Substitutions in a minibinder against a Cuniculiplasma DUF427 protein

How do you fit helices against a loop that mixes hydrophobic side chains, charges and backbone groups in a few adjacent residues? That is the problem at this site on the DUF427 domain-containing protein from Cuniculiplasma. Covering nonpolar surface is generally favorable, but any polar group that loses its water in the process needs a new partner.

Target sequence: MERTVIDYNKNDHKITVKTIDKHIKIISDGVVIVETDDALMLSEQGHGDTVYIPVRDAKLKYFKESSTKSTCPYKGTADYYSLNINGKEKKDAVWRYIKPSLDFIPIKDYMAFDPNSIERIEL

Starting binder, 72 residues: QSEEELEALEAEFKRLIQQLKEAPANDEEKIAEIKEEFEELALDTMEAYPLSDEFLGFIREAIKILKEKEAQ

In silico complex, binder last:
Amino acid sequence: MERTVIDYNKNDHKITVKTIDKHIKIISDGVVIVETDDALMLSEQGHGDTVYIPVRDAKLKYFKESSTKSTCPYKGTADYYSLNINGKEKKDAVWRYIKPSLDFIPIKDYMAFDPNSIERIEL
Amino acid sequence: QSEEELEALEAEFKRLIQQLKEAPANDEEKIAEIKEEFEELALDTMEAYPLSDEFLGFIREAIKILKEKEAQ
Repeated sequence: MERTVIDYNKNDHKITVKTIDKHIKIISDGVVIVETDDALMLSEQGHGDTVYIPVRDAKLKYFKESSTKSTCPYKGTADYYSLNINGKEKKDAVWRYIKPSLDFIPIKDYMAFDPNSIERIEL
Repeated sequence: QSEEELEALEAEFKRLIQQLKEAPANDEEKIAEIKEEFEELALDTMEAYPLSDEFLGFIREAIKILKEKEAQ
């Protein structure tokens, strides 16, 4: 059953996070890099939807740590990862919030993916 | 993870929520202390347990109370 995990609305900026109650595979360059039953979908006003998956379900050998950081005034500081699959790099295609603000604690230990860098299959 | 551990976490969340309700709205330092303790408890809980409706309920209640205090 779909559940709303975060329902944030402050200063006319809306962010909603909901469970995806399906088996999810994330594919990049033809390789399955994530398989999970516990994915979340983040919808942010003015942005496209972004899938979040538990870090523990990612096949980390395809992920390279990056020195890139960014700061979201709502979620906190994001740490980035690049995808590296068969010598092809997608720089900073993945991020996570290691110390999220109170409103976004439920996305701690999840990774988000640039939707232009991956394919997502729901089963 | 025993029922005893879950009951202890529930009691601790309820304790912090009650402390937050009781804190005067103008006592910013006290509110910040309780919020920090709540955040630490929530982060620790999330490492050990899945996202449950009860856990989300505690987070939502804390956020609601903090918003009410900001409006005062």

The binder's second and third helices lie against the target loop around Leu102, Ile105, Pro106 and Lys108, and the third also reaches target Arg3, Thr4 and Val5. Every structure and binding effect here is computed, with nothing measured. Each variant makes one substitution in the baseline, meaning the best design so far.

1. Binder Leu43 to Lys changes a second-helix residue that rests against target Ile105 and Lys108. The predicted effect is neutral, and the baseline stays. The lysine keeps the contact with Lys108 but not with Ile105. Its long hydrocarbon stem may stand in for much of the leucine, despite the nearby positive charge.

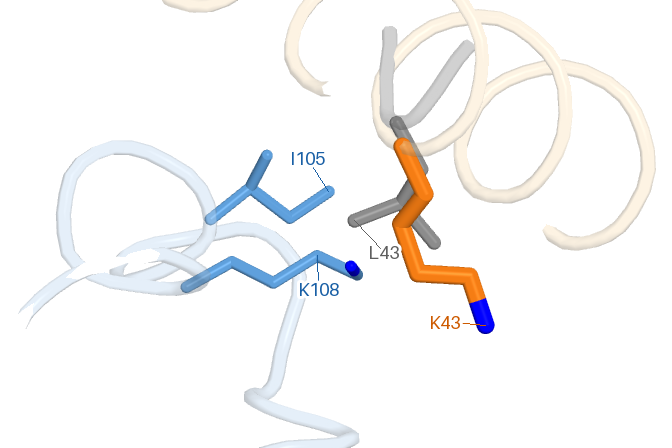
Binder Leu43 to Lys, with the old side chain in gray, the new one in orange, and target Ile105 and Lys108 in blue. Each close-up shows one of several predicted models, with close polar atoms joined by dashes; some don't hold up in repeat predictions, and the text doesn't count them.

2. Binder Ala42 to Trp puts a double ring where a methyl group on the second helix meets target Ile105. This is predicted to weaken binding, so alanine stays. The variant cannot be placed reliably on the target. A likely explanation is that the helix passes too close to Ile105 to leave room for a large side chain.

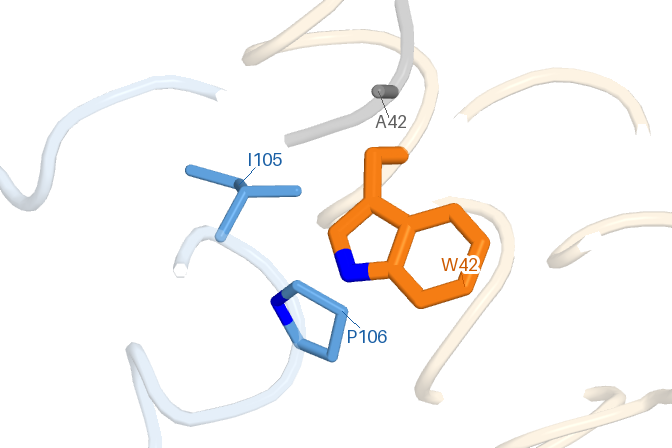
Binder Ala42 to Trp, with target Ile105 and Pro106.

3. Binder Arg60 to Leu replaces a third-helix residue that hydrogen bonds to the backbone of target Thr4. The variant scores below the baseline and is dropped. Its position on the target is uncertain, but a leucine side chain cannot donate a hydrogen bond, so the helix probably loses a tether to the target's N-terminal segment.

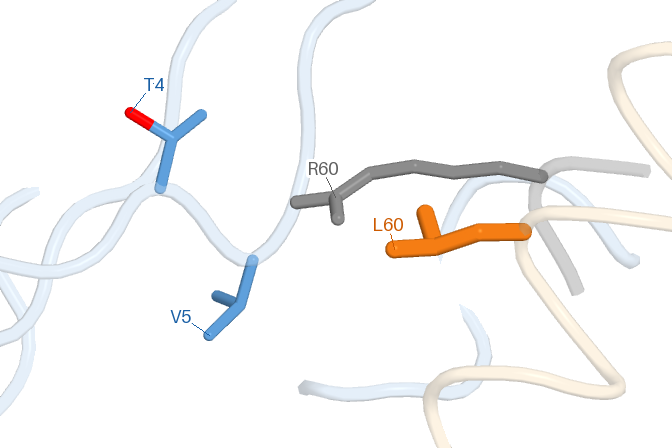
Binder Arg60 to Leu, with target Thr4 and Val5.

4. Binder Ile63 to Phe introduces an aromatic ring where the third helix touches target Leu102 and Asp103. The substitution is expected to hurt and is not kept. No dependable bound arrangement emerges. The rigid ring may need more space than the compact isoleucine occupies.

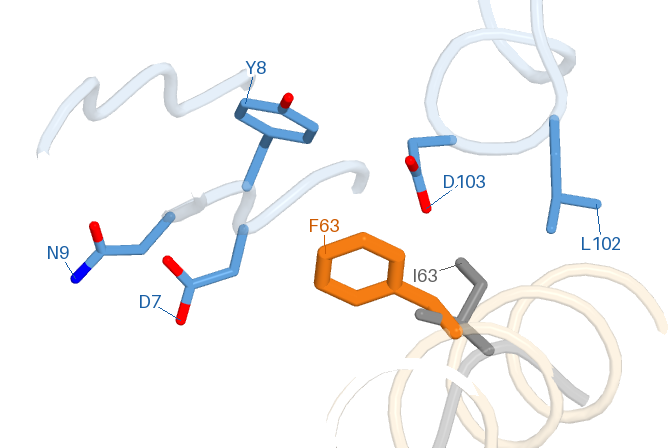
Binder Ile63 to Phe, with target Asp7, Tyr8, Asn9, Leu102 and Asp103.

5. Binder Glu39 to Ile alters a second-helix residue lying against target Leu102 and Ile105. It is predicted to strengthen binding, and this variant becomes the baseline. Isoleucine touches the same residues, so the gain probably comes from the character of the contact. A carboxylate is costly to shield from water, whereas a branched hydrocarbon suits these nonpolar neighbors.

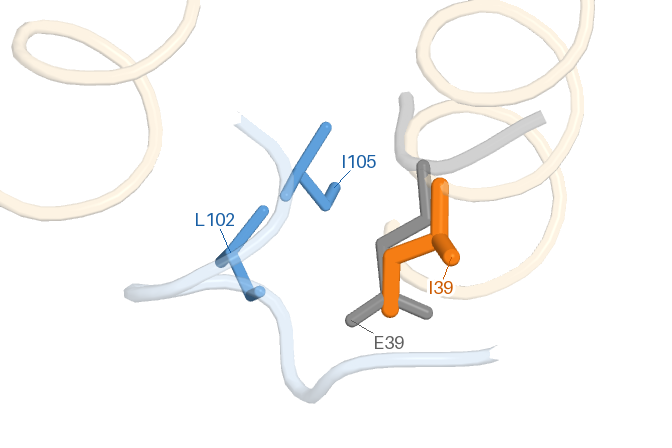
Binder Glu39 to Ile, with target Leu102 and Ile105.

6. Binder Glu47 to Asp shortens an acid near the end of the second helix that forms a salt bridge with target Lys108. The variant scores about level with the baseline, which keeps glutamate. Aspartate preserves the bridge and also sits near the negative charge of target Asp109, apparently at little net cost.

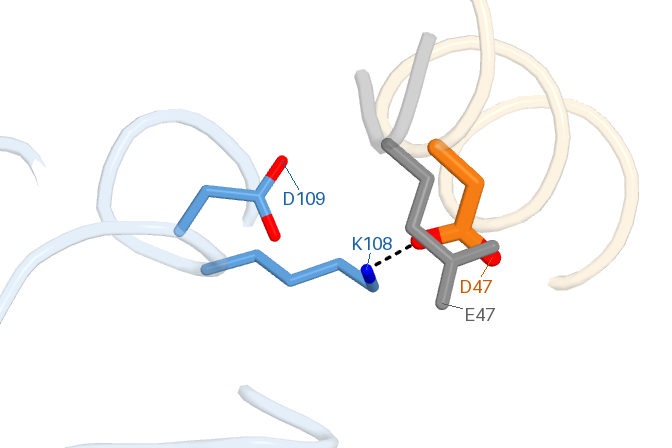
Binder Glu47 to Asp, with target Lys108 and Asp109.

7. Binder Leu51 to Met falls in the loop between the second and third helices, where leucine nestles against target Val5, Pro106 and Tyr110. The predicted effect is negative, and leucine remains. Methionine reaches the same partners, so the contacts do not explain the result. Possibly the branched leucine fits more snugly or gives up less flexibility on binding.

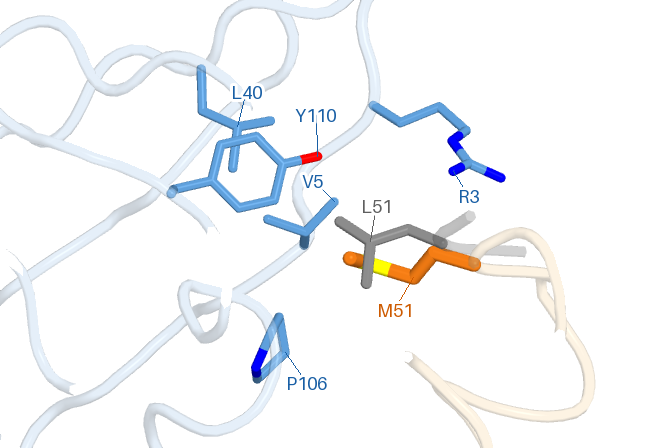
Binder Leu51 to Met, with target Arg3, Val5, Leu40, Pro106 and Tyr110.

8. Binder Glu47 to Gln turns the acid paired with target Lys108 into a neutral amide of similar size. Predicted binding is essentially unchanged, and the baseline stands. Glutamine only grazes target Lys108 and Asp109. The salt bridge therefore seems to contribute little, perhaps because water competes for the charges and Asp109 offsets some of the attraction.

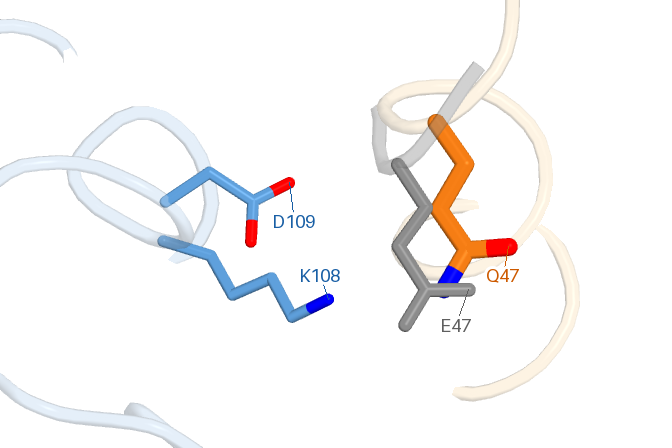
Binder Glu47 to Gln, with target Lys108 and Asp109.

9. Binder Ala42 to Glu places a longer, charged side chain at the spot facing target Ile105. The variant scores far below the baseline and is discarded. The model gives no trustworthy complex to inspect. Crowding would account for both this result and the tryptophan one, and glutamate may add the cost of burying a charge against hydrocarbon.

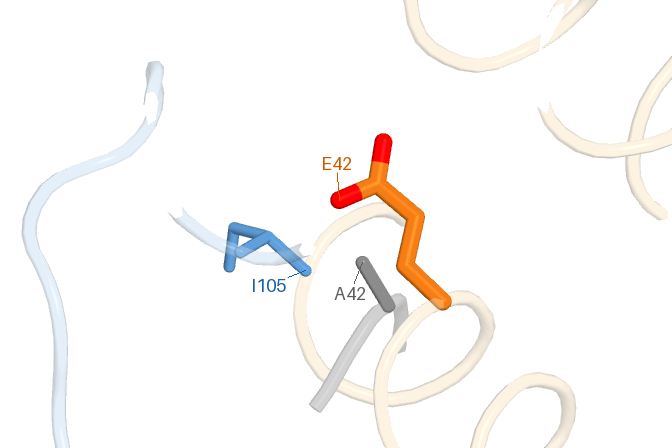
Binder Ala42 to Glu, with target Ile105.

10. Binder Phe38 to Ile exchanges the second-helix ring that leans on target Leu102 for a branched aliphatic group. This is expected to hurt, so phenylalanine stays. Isoleucine hardly reaches Leu102, and other contacts shift: binder Ile39 and Ile59 lose target Ile105, binder Leu43 loses target Pro100, and Ile59 picks up Leu102. The ring's reach may help set how both helices sit on the target loop.

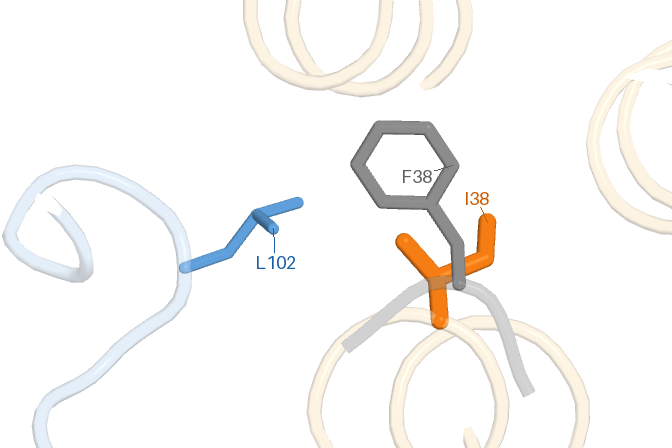
Binder Phe38 to Ile, with target Leu102.

11. Binder Leu43 to Tyr changes a residue that, in the current baseline, contacts target Pro100 and Lys108. The predicted effect is large and positive, and Tyr43 joins Ile39 in the baseline. Tyrosine lies along target Lys99, Pro100, Ile105 and Lys108 and hydrogen bonds to the backbone of Lys99 and Pro100, while binder Met46 loses touch with Ile105. The likely advantage is a broad ring that covers the loop while carrying a hydroxyl to its backbone, a combination that neither leucine nor lysine offers.

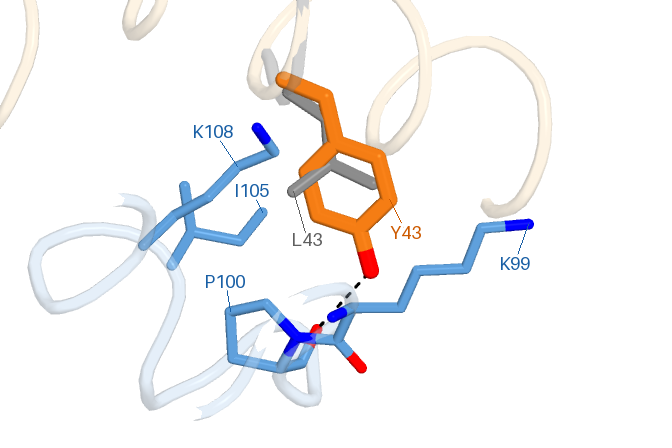
Binder Leu43 to Tyr, with target Lys99, Pro100, Ile105 and Lys108.

12. Binder Ile63 to Trp brings the largest aromatic side chain to the position beside target Leu102 and Asp103. It is predicted to weaken binding sharply and is not carried forward. Where this variant would sit is unclear. Since tryptophan shares phenylalanine's rigidity and adds bulk, lack of room is a reasonable inference.

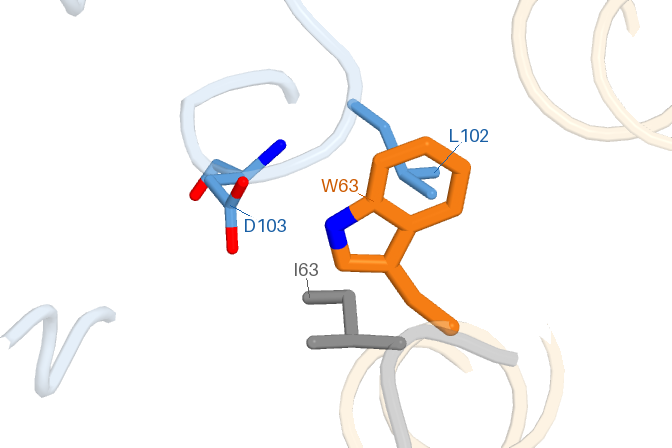
Binder Ile63 to Trp, with the variant overlaid on the earlier design's pose beside target Leu102 and Asp103.

13. Binder Ile63 to Val trims one carbon from the side chain that meets target Leu102 and Asp103. The substitution is expected to make little difference, and the baseline retains isoleucine. Valine still touches both residues, which suggests that the extra carbon is dispensable.

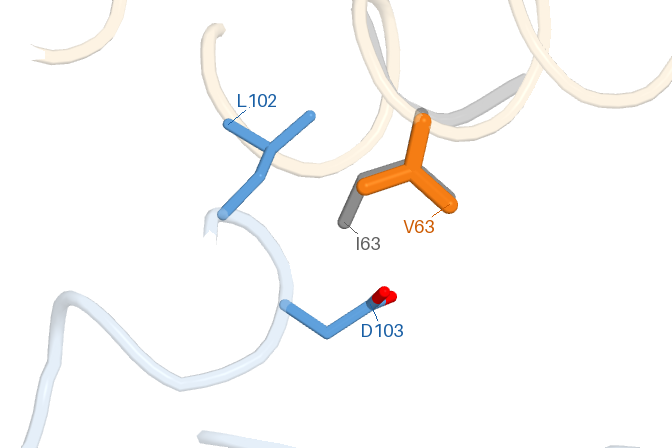
Binder Ile63 to Val, with target Leu102 and Asp103.

14. Binder Ser52 to Asn affects a loop residue that only brushes target Arg3. The variant scores below the baseline, so serine stays. Asparagine makes no consistent contact with the target, and so small an interface change does little to explain the outcome. Serine just before a helix often caps its backbone, so an effect on the binder's own shape is possible.

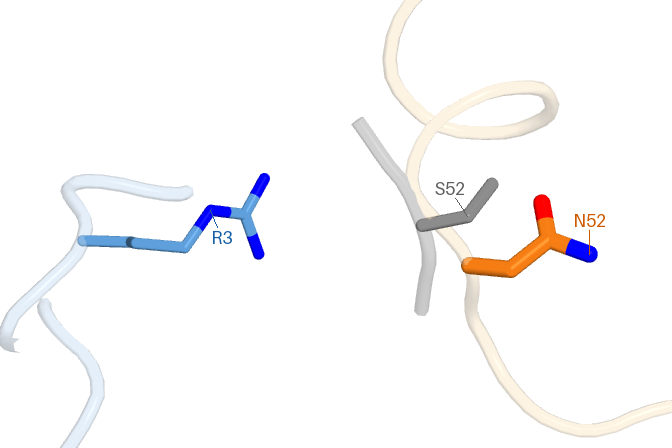
Binder Ser52 to Asn, with target Arg3.

15. Binder Leu51 to Gln puts an amide on the loop residue now touching target Val5 and Pro106. The predicted effect is negative, and the baseline is unchanged. Glutamine hydrogen bonds to the Pro106 backbone and to target Tyr110, against which it also rests. However, the Val5 contact goes, binder Met46 loses target Pro106 and Lys108, and binder Glu47 loses its salt bridge. The new hydrogen bonds apparently fail to repay the lost nonpolar packing.

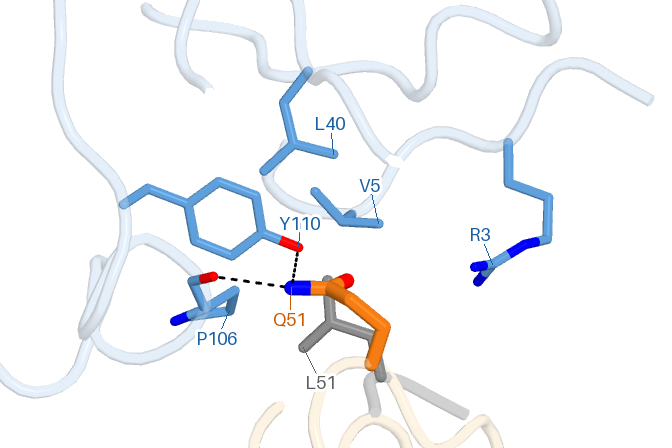
Binder Leu51 to Gln, with target Arg3, Val5, Leu40, Pro106 and Tyr110.

16. Binder Ile63 to Leu moves the branch point of the side chain next to target Leu102 and Asp103. The variant scores roughly the same as the baseline and is not adopted. Leucine keeps both partners. Taken with the other variants here, this suggests that modest aliphatic size matters more than exact branching.

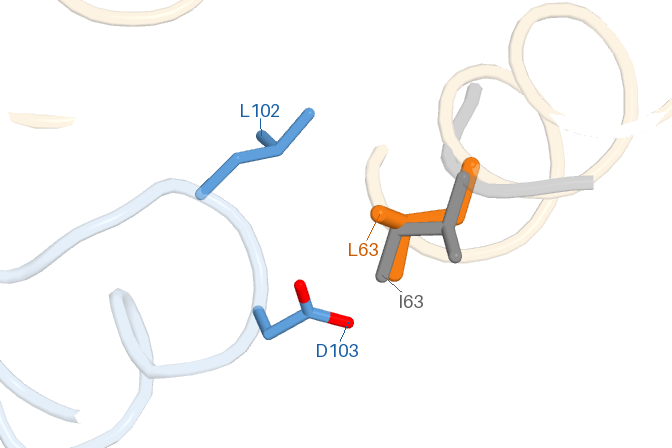
Binder Ile63 to Leu, with target Leu102 and Asp103.

17. Binder Ile59 to Leu makes the same exchange one turn earlier on the third helix, against target Ile105 and Pro106. It is expected to help, and Leu59 enters the baseline. Leucine has the same partners, while binder Glu47 now lies against target Lys108 and near the like charge of Asp109. These changes give no clear explanation. Leucine may fit the surface better, or its greater helix propensity may steady the binder.

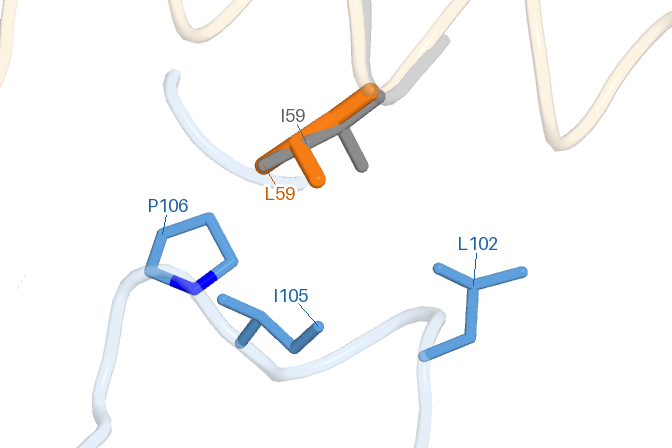
Binder Ile59 to Leu, with target Leu102, Ile105 and Pro106.

18. Binder Glu28 to Arg reverses a charge at the start of the second helix, where glutamate has no lasting contact with the target. The predicted effect is neutral, and glutamate stays. Arginine finds no regular partner either, so the position is probably too remote for its charge to matter much.

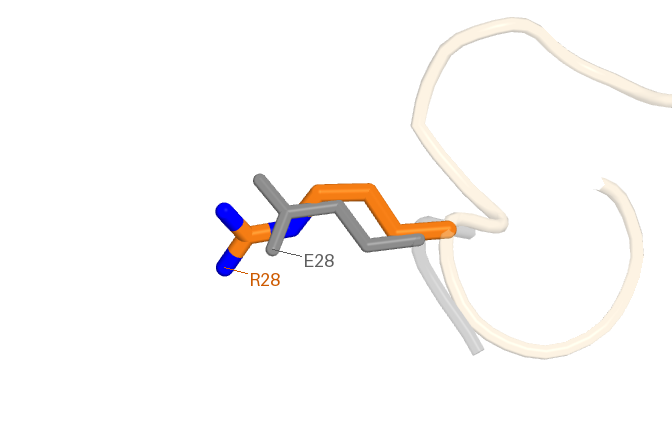
Binder Glu28 to Arg, with no target residue near enough to be drawn.

The best design overall carries Glu39 to Ile, Leu43 to Tyr and Ile59 to Leu. It scores far above the starting binder, and its interface is predicted with confidence.

Final sequence: QSEEELEALEAEFKRLIQQLKEAPANDEEKIAEIKEEFIELAYDTMEAYPLSDEFLGFLREAIKILKEKEAQ

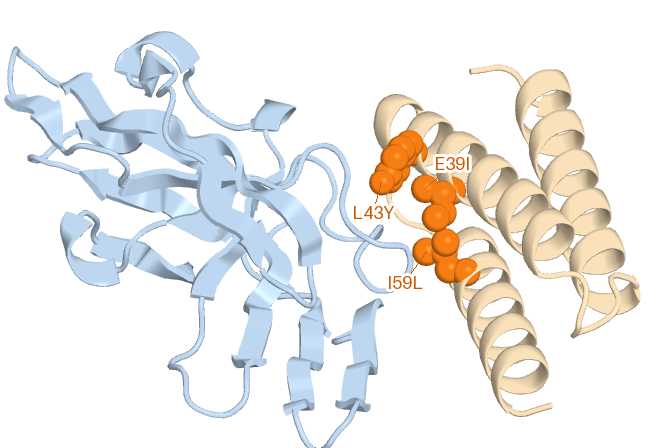
The whole final complex, with the target in pale blue, the binder in pale orange, and the side chains that differ from the start as orange spheres.

For this target, the predictions favor a closely fitted nonpolar face over target Leu102, Ile105 and Pro106. On the binder, that means the ring of Phe38, a hydrophobic residue such as Ile39, a small Ala42, and leucines at 51 and 59, with Met46, Phe55 and Leu56 adding contacts that no variant tests directly. They also favor polar groups that reach the target's backbone while this packing stays in place: binder Tyr43 to target Lys99 and Pro100, and binder Arg60 to target Thr4.

Binder position 63 accepts isoleucine, valine or leucine, and the charges at 28 and 47 appear to matter little. The predictions argue against bulk or charge at binder position 42, aromatic rings at 63, isoleucine at 38, methionine or glutamine at 51, asparagine in place of Ser52, and trading the hydrogen bond of Arg60 for a plain hydrocarbon.